The target was a bacterial arsenate reductase.

Target sequence: MTVTIYHNPRCSKSRQTLQLLQEKGVEPEQVLYLEQPPSAKELQSLLGKLGISARELLRTGEEAYKSLSLSDKSLADDVLIKAMCEYPKLIQRPIVVNGERAVLGRPPENVLDLLA

Starting minibinder sequence: SERERREFREIMEQYIRELDRGAFDPDEFLMALYNYLGFDPREFERRRKEYEQILERAARSPEKRRRLREILEELRRNPMSPEEIFRRMEELQ

In silico complex, binder last:
């Protein structure tokens, strides 16, 4: 079992999620996605595993959401994905991956579904 | 602008739904306030960690969650000044 967490150490939900995994005996591989942003292909793969749209992965409180006018619902998914790759703060976190499944650790207890 | 007010209203509606389902994100909420409501950058950064903690605790307490929800509803209807928001958050302690 190889579990990966897309982690932001400054985010409380990301830290709580990592701690919960560790308490369950899982030491995930950690991707510090703000330092090493995912490629568009990687992000598309994550969205498929999460089962959500690109728009559902956006953090709407970020400056780039406003400055890039991402509230425009007519924007295509590839535009949103490019924006998240260029401005990785836009990516909701933490994303936790186990094989072909993924969840957002919001709330952190969502990761328990991946371990079952 | 009208576009920014519409965006802010939609964002507050999202955060109310997230609060109701246990997914409320204090740091995202604070960043939205900063981006839309004209906070002084130095004052915001100085208080950011404290307010994040207040909001995290409030989201976990049924009584304080109800009061937090009221604040979000008021913001959705009419944005507050930064001074008023600071006061409302201190009341959640």

All structures and changes in binding were computed predictions, not measurements.

Trial 1 combined the binder replacements R3Y and E28V. R3, in the first helix, had hydrogen-bonded to target S69, while E28, in the second, had lain against target R59 in a salt bridge. The pair was strongly disfavored by the calculation. The variant could not be placed reliably on the target. Removing an acid beside an arginine may have contributed, but the two effects were not separated.

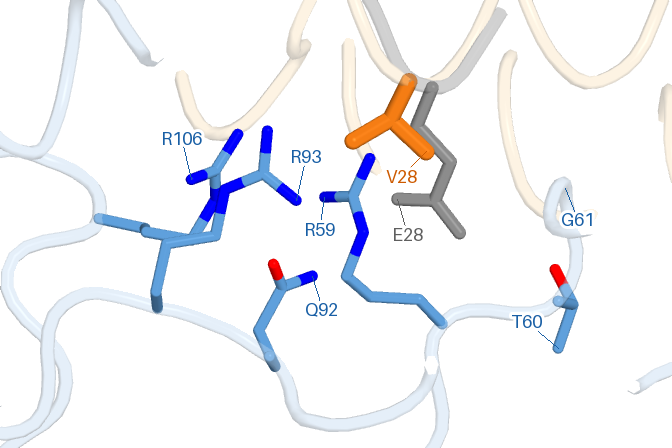
E28V, overlaid on the earlier design's pose near target R59, T60 and G61, with the old side chain gray, the new one orange and target residues blue. Dashes in these pictures mark polar contacts in a single prediction; the description keeps to bonds found in a majority of the models.

Trial 2 made N35R in the second helix, where the asparagine had touched target E63 and formed backbone-mediated hydrogen bonds with target G61 and K66. This was predicted to be very harmful, and no dependable binding mode emerged. A long, positive side chain probably fitted poorly so close to the target's backbone and K66.

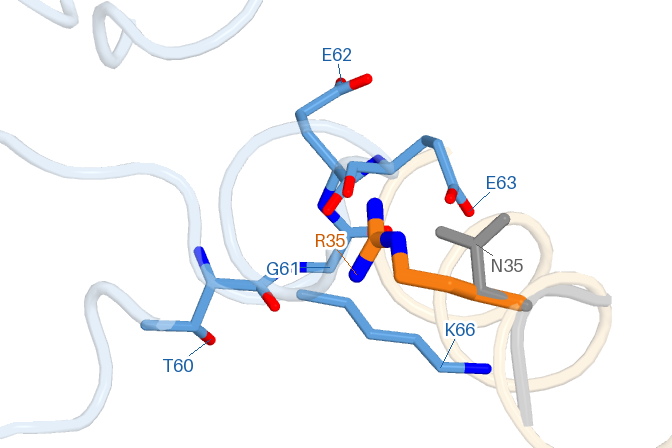
N35R, overlaid on the earlier design's pose, with target G61, E63 and K66.

Trial 3 paired N35R with E7H, replacing a first-helix glutamate that had touched and hydrogen-bonded to target S71. The calculation disfavored the combination. The penalty was smaller than for N35R alone, but the modelled complex was too uncertain to explain why.

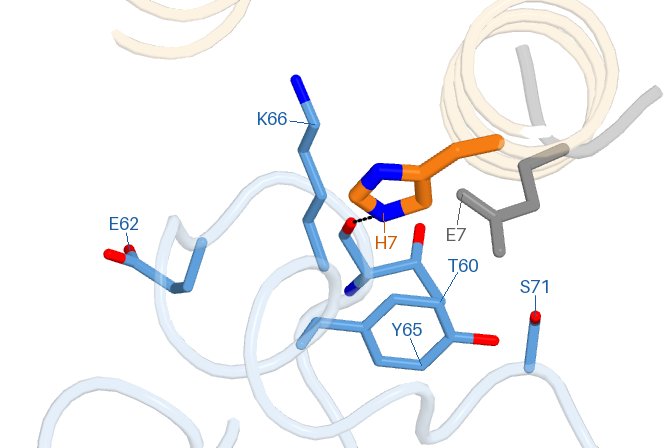
E7H with target Y65, K66 and S71.

In trial 4, Q14S shortened a first-helix side chain that had hydrogen-bonded to target T60. The replacement was predicted to be harmful. Serine may have lacked the reach to support this part of the interface, although its contacts could not be established.

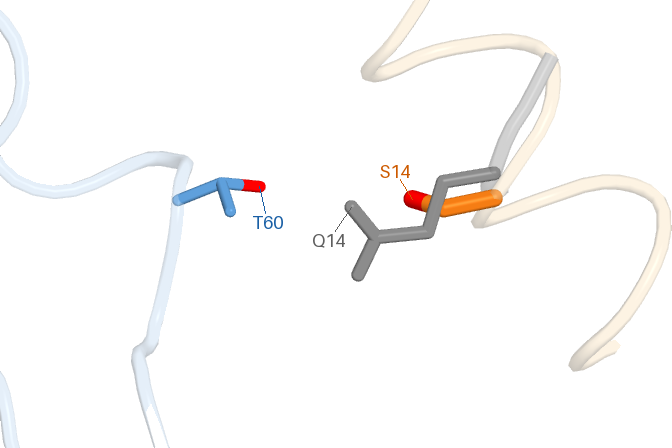
Q14S with target T60.

Trial 5 introduced E4W and D27W. Binder E4 had rested on target K66 in a salt bridge, and binder D27 had paired with target R93. The calculation strongly disfavored this variant and left its position unresolved. Lost charge pairing or the bulk of either tryptophan could have been responsible.

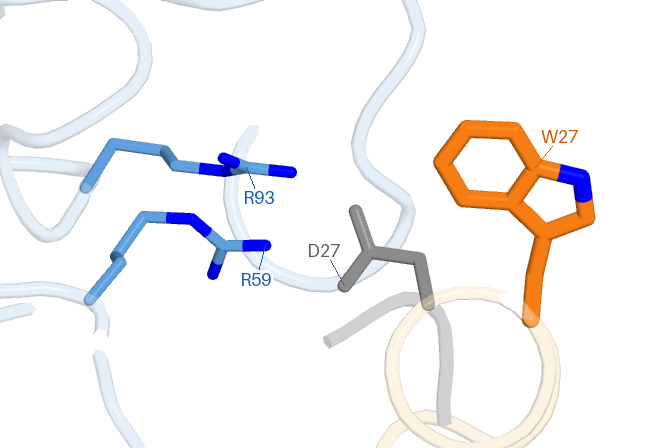
D27W with target R59 and R93.

Trial 6 made E7Q and Q14H, at first-helix positions that had hydrogen-bonded to target S71 and T60, respectively. Together they were predicted to be harmful. No trustworthy contacts were obtained, but since both new side chains can form hydrogen bonds, charge or geometry may have mattered beyond polarity alone.

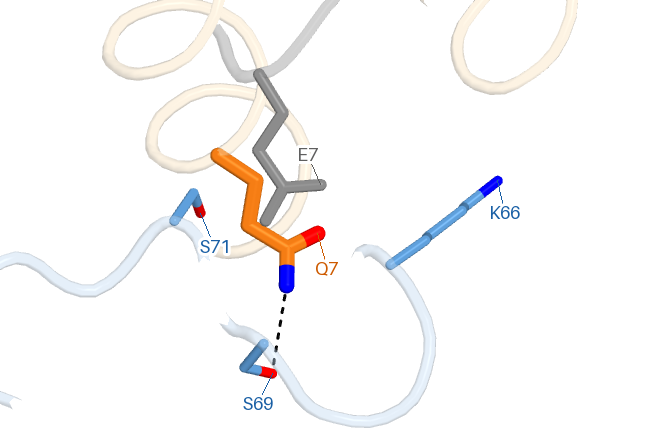
E7Q with target K66, S69 and S71.

Trial 7 combined G22R and E28R. G22, in the loop after the binder's first helix, had only grazed target P107, whereas E28 had paired with target R59. The variant was strongly disfavored by the calculation and had no well-defined placement. Reversing the charge beside target R59 plausibly caused repulsion, and losing glycine may also have strained the loop.

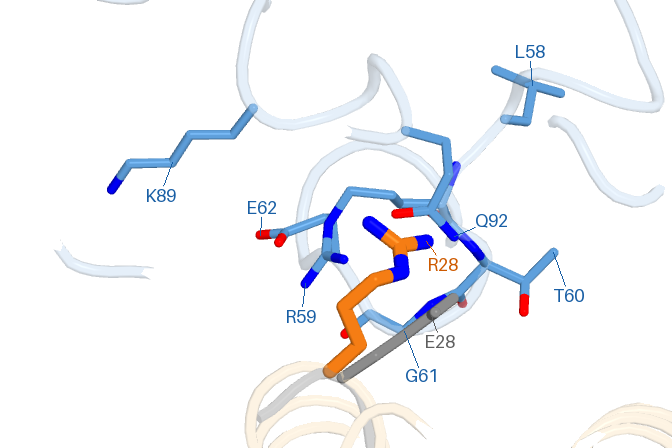
E28R, overlaid on the earlier design's pose, with target R59, E62 and Q92.

Trial 8 shortened two side chains through N35S and E56D. N35 had contacted target G61, E63 and K66; E56, in the third helix, had formed a salt bridge with target K13 and a hydrogen bond with target Q16. The predicted effect was harmful. Either shorter residue might have fallen short of its partners, though the structure was too uncertain to tell. The starting sequence remained the best design so far.

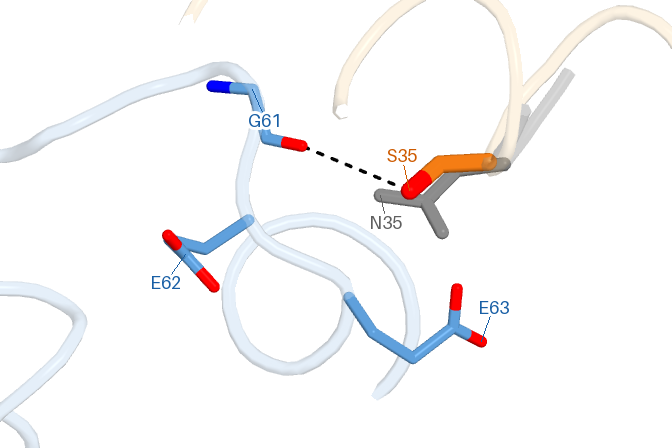
N35S with target G61, E62 and E63.

Trial 9 made E7D and K49P. E7 had hydrogen-bonded to target S71, while K49, in the third helix, had no consistent target contact. The calculation favored the pair, and both were carried forward. D7 kept the hydrogen bond and the negative charge with a shorter side chain, and P49 had no regular partner. These contacts did not explain the gain. Proline might have altered the helix, but neither replacement was tested alone.

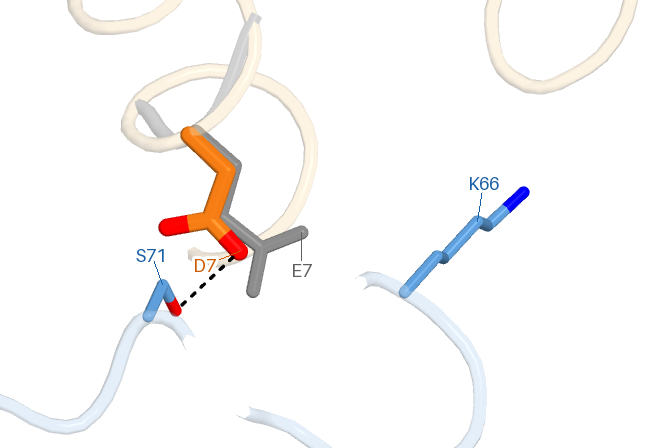
E7D with target K66 and S71.

Trial 10 added E4Y and Y15S in the first helix. E4 had formed a salt bridge with target K66, and Y15 had hydrogen-bonded to the backbone of target G61. Predicted to be helpful, both joined the best design so far. Y4 lay against target K66, as an aromatic ring can along a lysine's hydrocarbon stem, while S15 made no lasting contact. Binder R21, A23 and F24 gained hydrogen bonds to target R106, whereas binder E28 and E56 lost their salt bridges to target R59 and K13. The benefit may have come from this wider resettling of the interface.

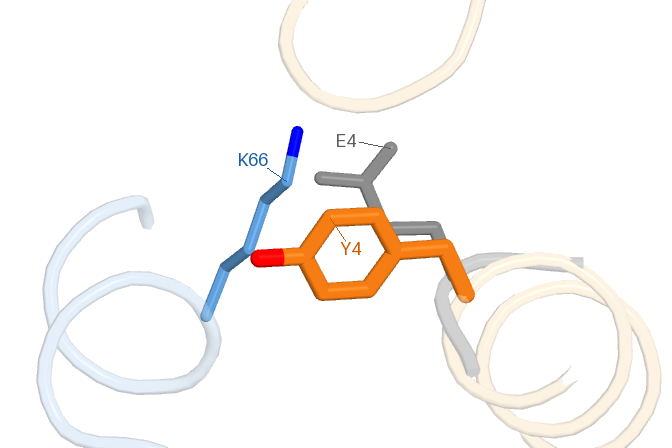
E4Y with target K66.

Trial 11 made A59E, at a third-helix position that had lacked a consistent target partner. It was strongly favored by the calculation and was retained. E59 formed a salt bridge with target K13, and the backbone of binder F24 gained a hydrogen bond to the same lysine, although binder R21 lost its bond to target R106. Giving K13 an acidic partner again was the likely source of the gain.

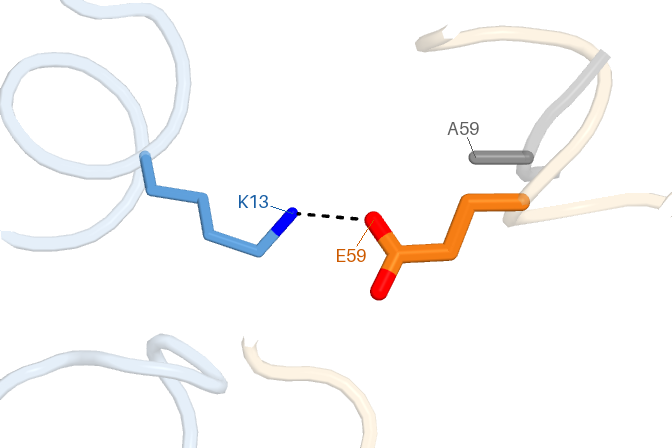
A59E with target K13.

Trial 12 combined I11V and F24Y. I11, in the first helix, had rested against target T60, and the loop residue F24 had hydrogen-bonded through its backbone to target K13 and R106. Relative to the best design so far, the pair was predicted to be harmful. V11 still touched target T60, while Y24 kept only the bond to target R106. Looser packing by the smaller valine or the lost K13 bond could have accounted for the decline.

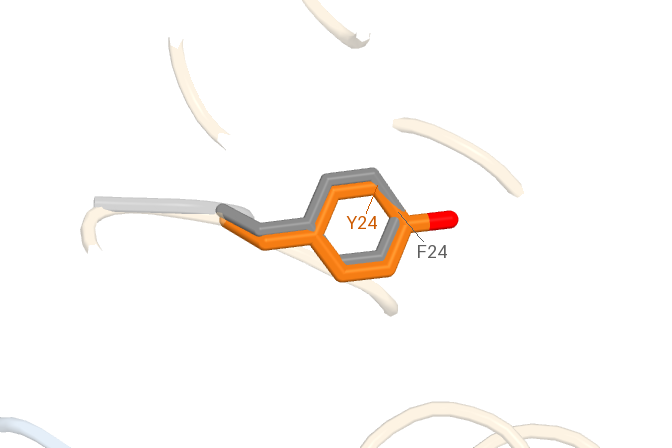
F24Y, with no target residue near enough to be drawn.

In trial 13, D25W replaced a loop aspartate that by then formed salt bridges with target R59, R93 and R106 and a hydrogen bond with target Q92. The calculation strongly disfavored the change and gave no credible bound arrangement. A bulky, neutral ring presumably could not substitute for a compact acid among these arginines.

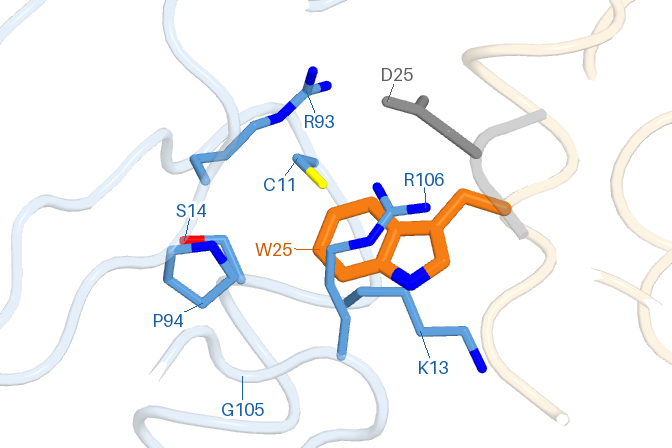
D25W with target K13, R93 and R106.

Trial 14 paired R3K with F24Y. R3 had hydrogen-bonded to target S69, and the F24 backbone to target K13 and R106. The combination was predicted to be harmless but offered no advantage, and it was not kept. K3 bonded to target S71 instead, and Y24 preserved the backbone bonds. Tyrosine thus appeared tolerable here, which suggested, without proving, that I11V had contributed to the decline in trial 12.

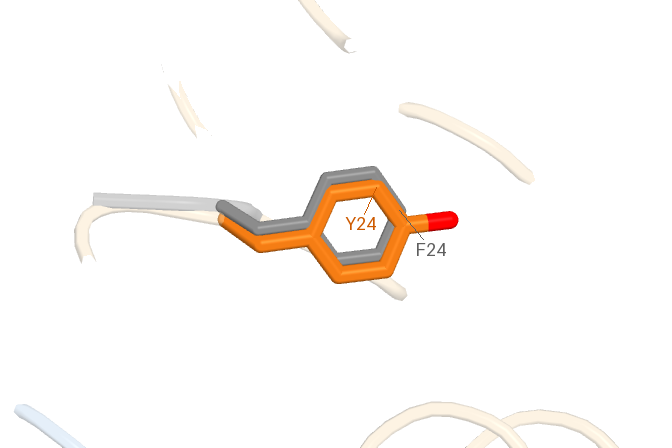
F24Y, shown without target residues because none lay close enough.

Trial 15 made E28D. The glutamate had lain against target R59 and G61 and hydrogen-bonded to target T60 and G61. The calculation was essentially indifferent, so E28 stayed. D28 formed a salt bridge with target R59 and hydrogen bonds to the backbone of target T60, G61 and E62. However, it also approached the negative charge of E62, and binder Q14 lost its bond to target T60. These gains and losses may have cancelled.

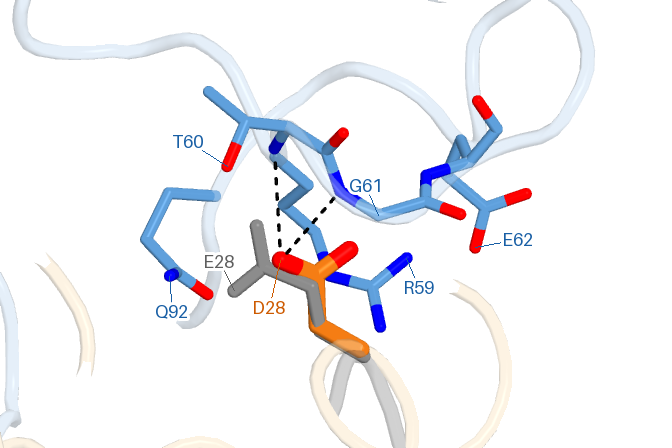
E28D with target R59, T60, G61 and E62.

Trial 16 combined D25T and R60S. D25 had engaged target R59, Q92, R93 and R106, while R60, in the third helix, had only brushed target Q16. The pair was predicted to be very harmful. T25 made just a hydrogen bond to target R106, and S60 had no persistent contact. Nearby binder acids rearranged, with D27 switching from target R59 to R93 and E28 pairing with target R59 and R106, while binder F24 lost its bond to R106. Taken with D25W, this pointed to loss of the aspartate as the likelier cause, with its neighbors apparently unable to compensate.

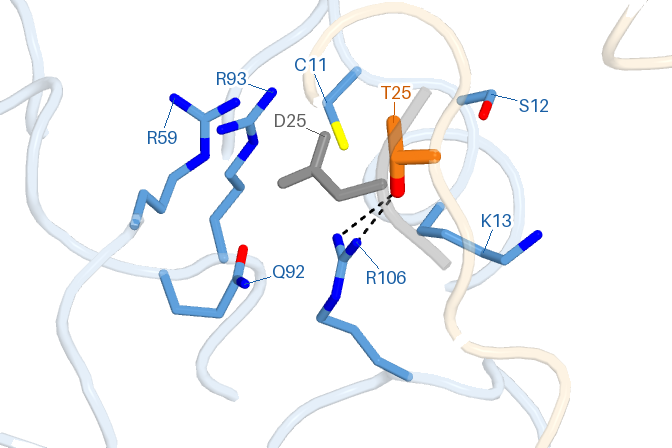
D25T with target R59, Q92, R93 and R106.

The best design overall came from trial 11 and carried E4Y, E7D, Y15S, K49P and A59E. The calculation strongly favored it over the starting design, and its interface was predicted with confidence.

Final sequence: SERYRRDFREIMEQSIRELDRGAFDPDEFLMALYNYLGFDPREFERRRPEYEQILERAERSPEKRRRLREILEELRRNPMSPEEIFRRMEELQ

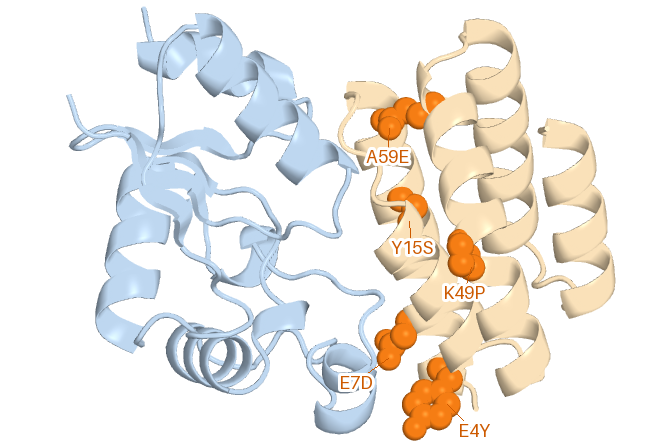
The final complex, with the target pale blue, the binder pale orange and side chains that differ from the start as orange spheres.

Overall, the predictions favored a binder that met this target's basic residues with well-placed acids. The clearest cases were aspartate at binder position 25, among target R59, R93 and R106, and glutamate at position 59, opposite target K13. Position 28 accepted either acid beside target R59, T60 and G61. The binder's loop backbone at positions 23 and 24 added hydrogen bonds to target R106, with phenylalanine or, in one pairing, tyrosine at 24.

Along the binder's helices, the predictions favored keeping Q14 and probably I11 against target T60, and N35 beside target G61 and K66. The preferred design also placed aspartate at position 7 near target S71 and tyrosines at 4 and 36 against target K66, though none of these was tested alone. The calculations argued against losing the acid at 25, shortening Q14 to serine or placing arginine at 35, and, from paired replacements only, against a hydrophobic or positive residue at 28 and tryptophans at 4 and 27.